A binder for this site on 6-phosphogluconolactonase from Rhodobacterales faces a mixed surface, where helices, loops and a strand set hydrophobic side chains among amides and charges. It must cover the greasy parts without leaving buried polar groups unpaired. Every structure and binding outcome described here comes from computation, not experiment.

The target sequence is MTKLIKFSSVDILMKTLSSHVSNDLREALKINKMVSLSVPGGTTPSPFFDCLCNEDLEWQRVNILLSDERYLPENNIRSNTGLILKHLIQKKASPAKVVSFYDKNLSEEEFVNLNEPQMSALLPINVSVLGMGEDMHTASLFPDSDELTDALESDKTLHVVRPKSQPEARISLSGKALSSAKKTYVLILGEDKLNAYKMACSENSAKKAPIRVVFGSNTQVFWANKV

The starting nanobody is EVQLAESGGGLVEPGGSLRLSCAASGRIDEDYILGWGRQAPGKQRELVATIIYDGKAGYVDSVKGRFTISRDNAKNTVYLQMNSLKPEDTAVYYCNARPLRLFVGDDGSWGQGTQVTVSS

Numbering runs sequentially along each chain, not by an antibody scheme. At the outset, the binder's T50 hydrogen-bonds to the backbone of target L114, and its I52 and K56 lie against target P117. Each round alters the parent, the best design so far.

The first swap, D106Y, replaces a CDR3 aspartate that has no steady contact with the target. It is predicted to be deleterious. The variant has no reliable binding pose, so contacts cannot explain the result.

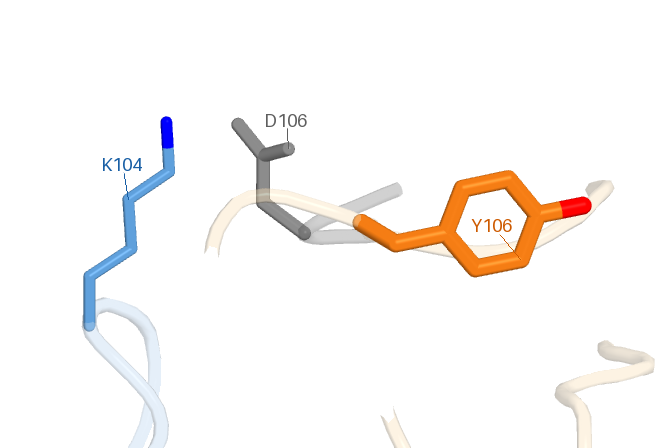
D106Y near target K104, overlaid on the parent's pose, with the old side chain gray, the new one orange and target residues blue. Here and below, any dashes link polar atoms that lie close in one sampled model; some don't hold up in repeat predictions, and the text doesn't count them.

R101D reverses the charge of a CDR3 residue that only grazes target V98. This is predicted to impair binding. No dependable pose emerges, though a carboxylate may be poorly suited to such a nonpolar neighbor.

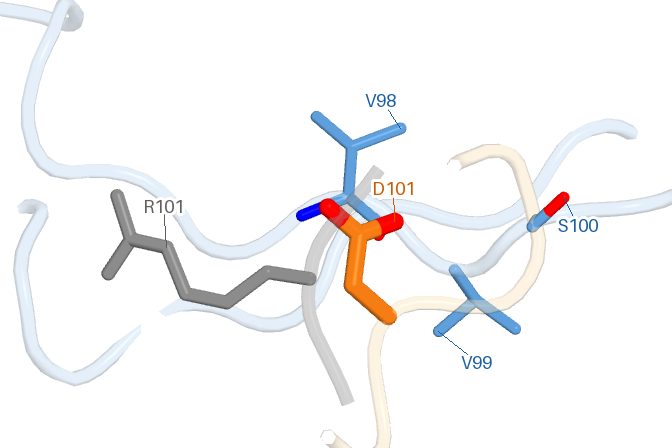
R101D overlaid on the parent's pose, with target V98, V99 and S100.

I52F/L100A enlarges the CDR2 residue resting on target P117 and trims the CDR3 residue resting on target Q118. The pair is predicted to be harmful. The pose becomes uncertain; crowding at 52 or lost packing at 100 could be responsible.

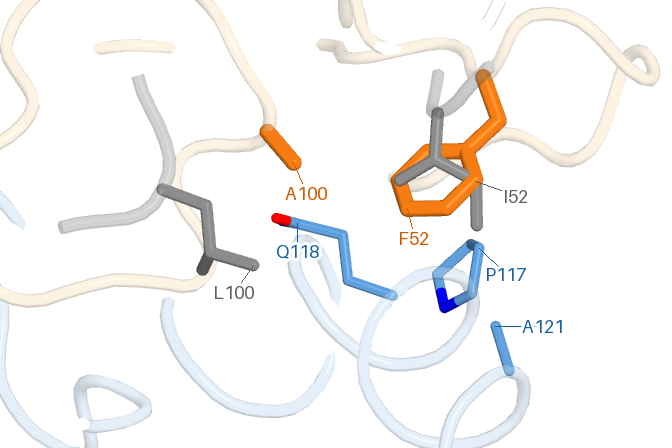
I52F/L100A with target P117, Q118 and A121.

R101W/F103W puts tryptophans in CDR3, replacing the arginine beside target V98 and a phenylalanine with no stable contact. The combination is predicted to be beneficial and becomes the parent. W101 packs against target S36, N63, L65, K97, V99 and L122, while W103 brushes K97 and V98. Elsewhere, binder D31 gains a salt bridge to target K33, and binder E46 no longer lies near the like-charged target E110. Burial of W101 is a plausible cause, although neither swap is tested alone.

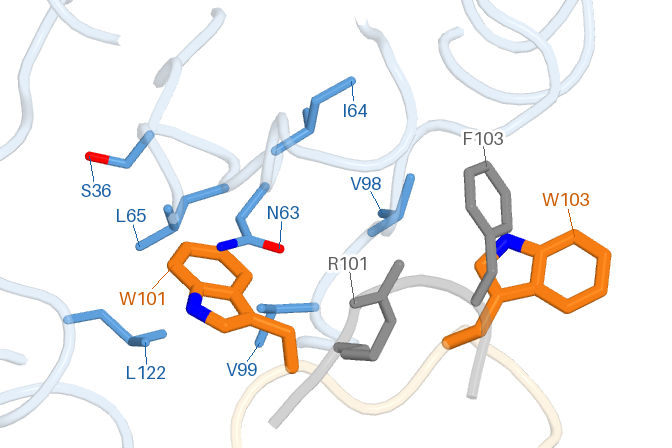
R101W/F103W, with the old binder overlaid on the new pose, among target S36, N63, I64, L65, V98, V99 and L122.

V104L lengthens a CDR3 residue that touches target V98 and S100 and forms a backbone hydrogen bond with V98. The swap is predicted to improve binding and is kept. Leucine contacts target E74, T81, L85 and S100, suggesting that its extra reach outweighs the loss of that bond.

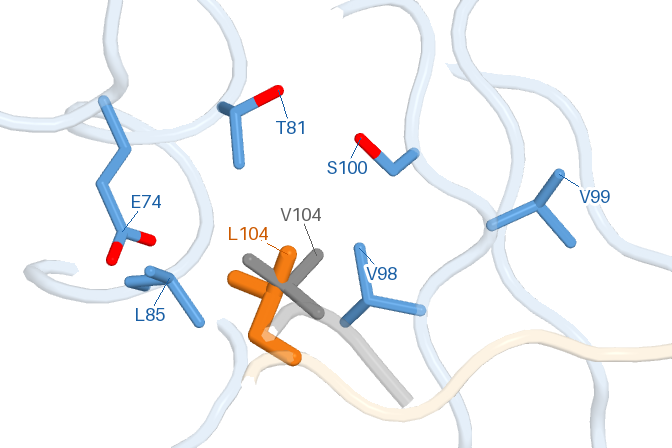
V104L with target E74, T81, L85, V98, V99 and S100.

I33V shortens a CDR1 side chain lying against target Q118. This is predicted to be helpful, and it is carried forward. Valine keeps the contact, while binder I52 now also reaches Q118 and binder V60 regains target E110. Other contacts are lost, but the smaller residue may let its neighbors settle more closely.

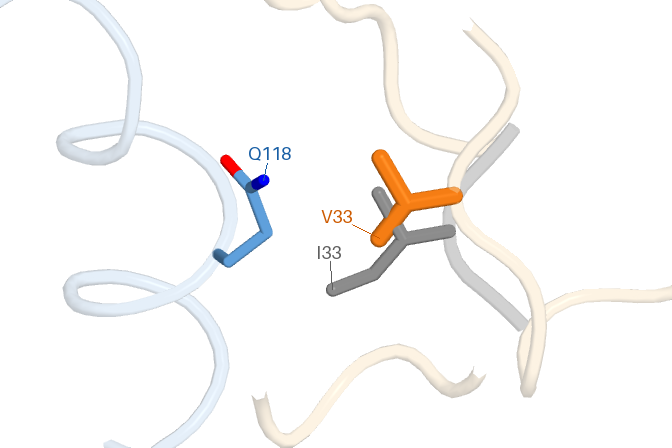
I33V beside target Q118.

In CDR3, L102A trims a leucine that packs against target N115 and Q118 and shares a backbone hydrogen bond with target S100. The change is predicted to be neutral, so the parent stands. Alanine scarcely reaches Q118, but binder R98 and the backbone of binder L100 gain hydrogen bonds to it, perhaps compensating.

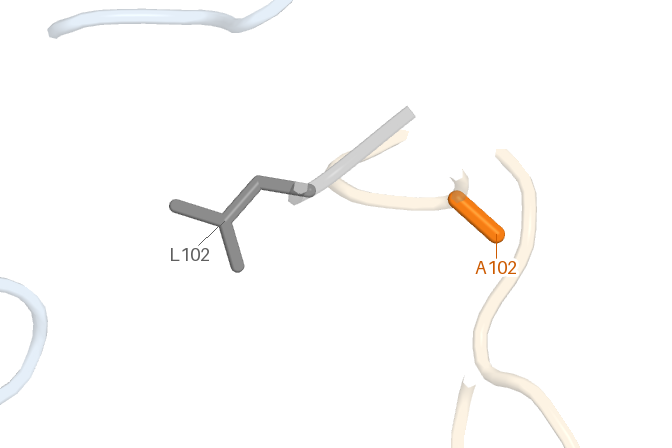
L102A, with the old binder overlaid on the new pose and no target residue near enough to draw.

K56T replaces the CDR2 lysine lying on target P117. It is predicted to be strongly deleterious. Threonine still touches P117, so the contacts leave the large penalty unexplained. Lysine's length or positive charge may matter beside this helix, which carries target E116.

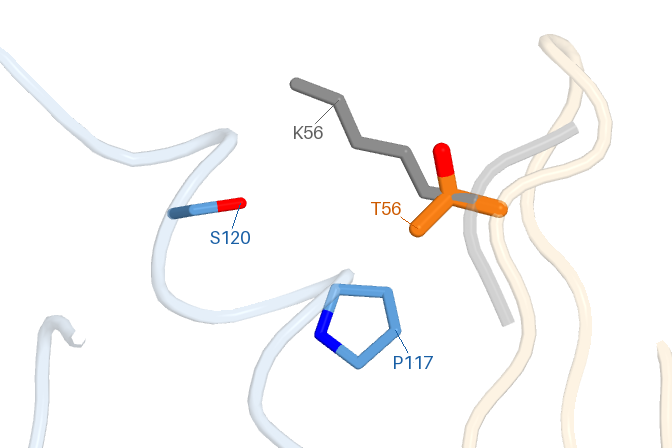
K56T with target P117 and S120.

W103E puts an acid in place of the CDR3 tryptophan, which by now hydrogen-bonds to target N63 and leans on target K97. The swap is predicted to impair binding. Glutamate keeps contact with K97 and forms a salt bridge to it, but loses the bond to N63. An exposed ion pair probably cannot repay the loss of that bond and the ring.

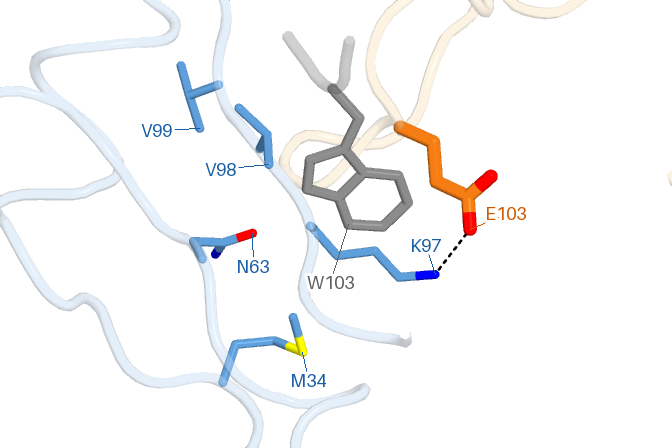
W103E with target M34, N63, K97, V98 and V99.

L100H introduces a polar ring where the CDR3 leucine contacts target Q118 and A121. The swap is predicted to be harmful. Histidine retains only A121, and binder L104 loses target S100. A flat, polar side chain seems to fit here less well than an aliphatic one.

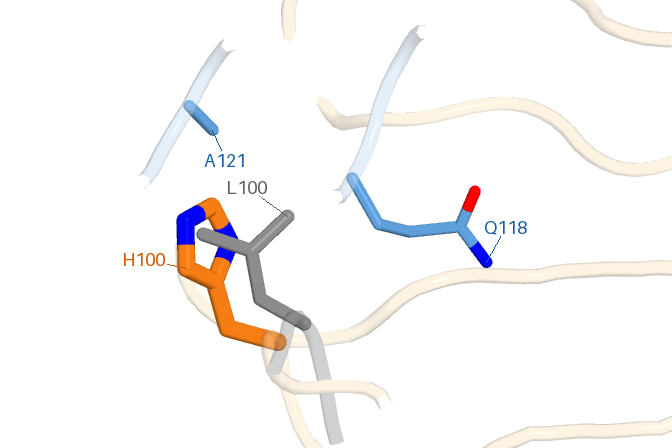
L100H with target Q118 and A121.

K56S/G58N/L102F alters the lysine on target P117, a CDR2 glycine that skims target N113, L114 and P117, and the leucine against target N115 and Q118. Together they are predicted to be severely deleterious. No trustworthy pose remains. Losing the lysine could suffice, given K56T, but added bulk at 58 or 102 may contribute.

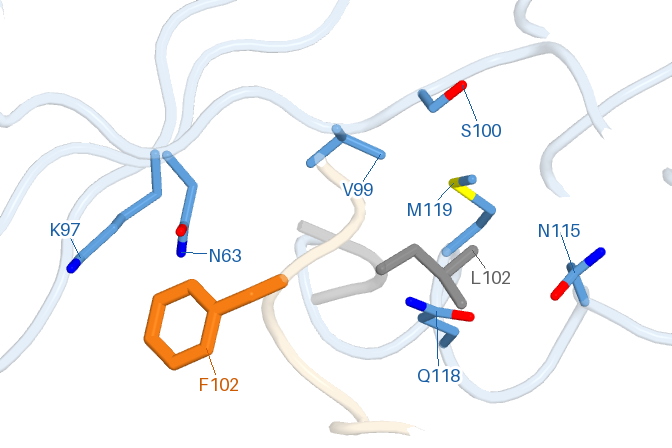
L102F with target N63, K97, V99, S100, N115, Q118 and M119.

W103Y offers a different aromatic in place of the tryptophan that meets target N63 and K97. It is predicted to be harmless but no gain, and tryptophan stays. Tyrosine preserves both the hydrogen bond and the packing. Set beside W103E, this suggests that the position suits a ring bearing a hydrogen-bond donor.

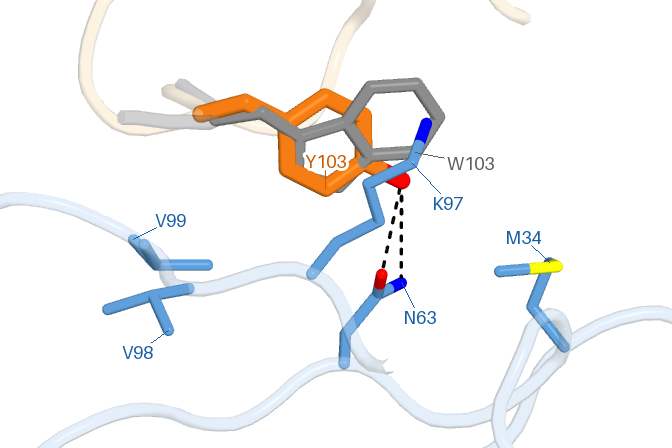
W103Y with target M34, N63, K97, V98 and V99.

L100I moves the branch point of the side chain touching target Q118 and A121. It is predicted to be beneficial and joins the parent. Isoleucine holds Q118 and exchanges A121 for target L122, while binder V33 slips off Q118. The new shape probably fits better while keeping the hydrophobic character that histidine lacks.

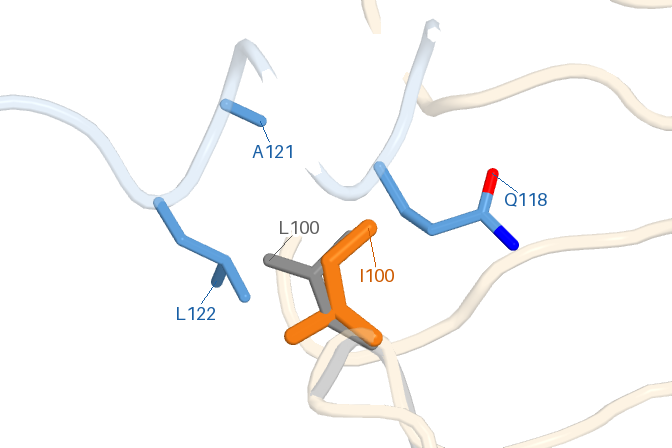
L100I with target Q118, A121 and L122.

D54N/R98K/L102S changes a CDR2 aspartate with no lasting contact, a CDR3 arginine that grazes target N115 and Q118, and the leucine packed against those same residues. The set is predicted to improve binding and is adopted. Binder K98 and the backbone of S102 hydrogen-bond to target Q118, while N54 remains unengaged. Binder V33 returns to Q118, though I100 gives up its packing on Q118 and L122. Better pairing of the glutamine may explain the gain, but no single swap can be credited.

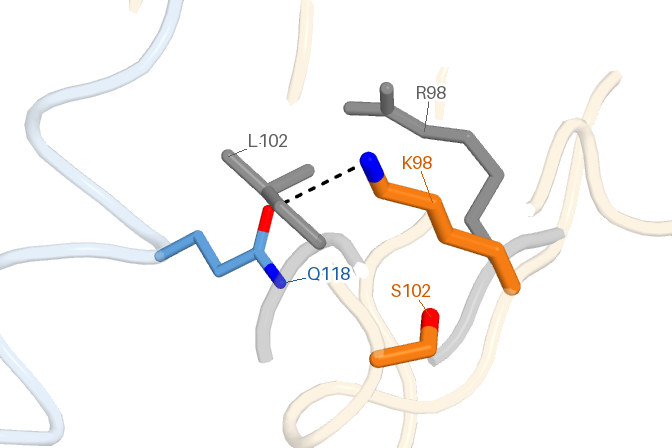
L102S and R98K around target Q118, with the old binder overlaid on the new pose.

The best design combines I33V/D54N/R98K/L100I/R101W/L102S/W103's introduction by F103W/V104L. It has a confidently modelled interface and is predicted to bind far better than the start.

Its sequence is EVQLAESGGGLVEPGGSLRLSCAASGRIDEDYVLGWGRQAPGKQRELVATIIYNGKAGYVDSVKGRFTISRDNAKNTVYLQMNSLKPEDTAVYYCNAKPIWSWLGDDGSWGQGTQVTVSS

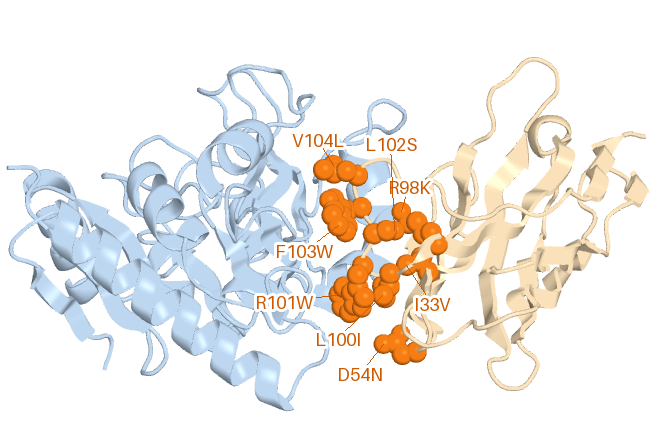
The whole final complex, with the target pale blue, the binder pale orange and side chains that differ from the start as orange spheres.

The predictions favor a binder that surrounds target Q118, with valine at 33 for packing and hydrogen bonds from K98 and the backbone at 100 and 102. Position 102 tolerates a small side chain. CDR3 should otherwise supply hydrophobic surface: isoleucine at 100 beside target A121, tryptophan at 101 against target M34, N63, K97 and A121, tryptophan or tyrosine at 103 on target K97, and leucine at 104 over target V98 and S100.

They also favor keeping binder T50 on target L114, I52 on target P117, D31 paired with target K33, and especially K56, which in the final model touches target P117 and S120 and forms a salt bridge with E116. The changes to avoid are a short polar residue at 56, acids at 101 or 103, histidine at 100 and tyrosine at 106.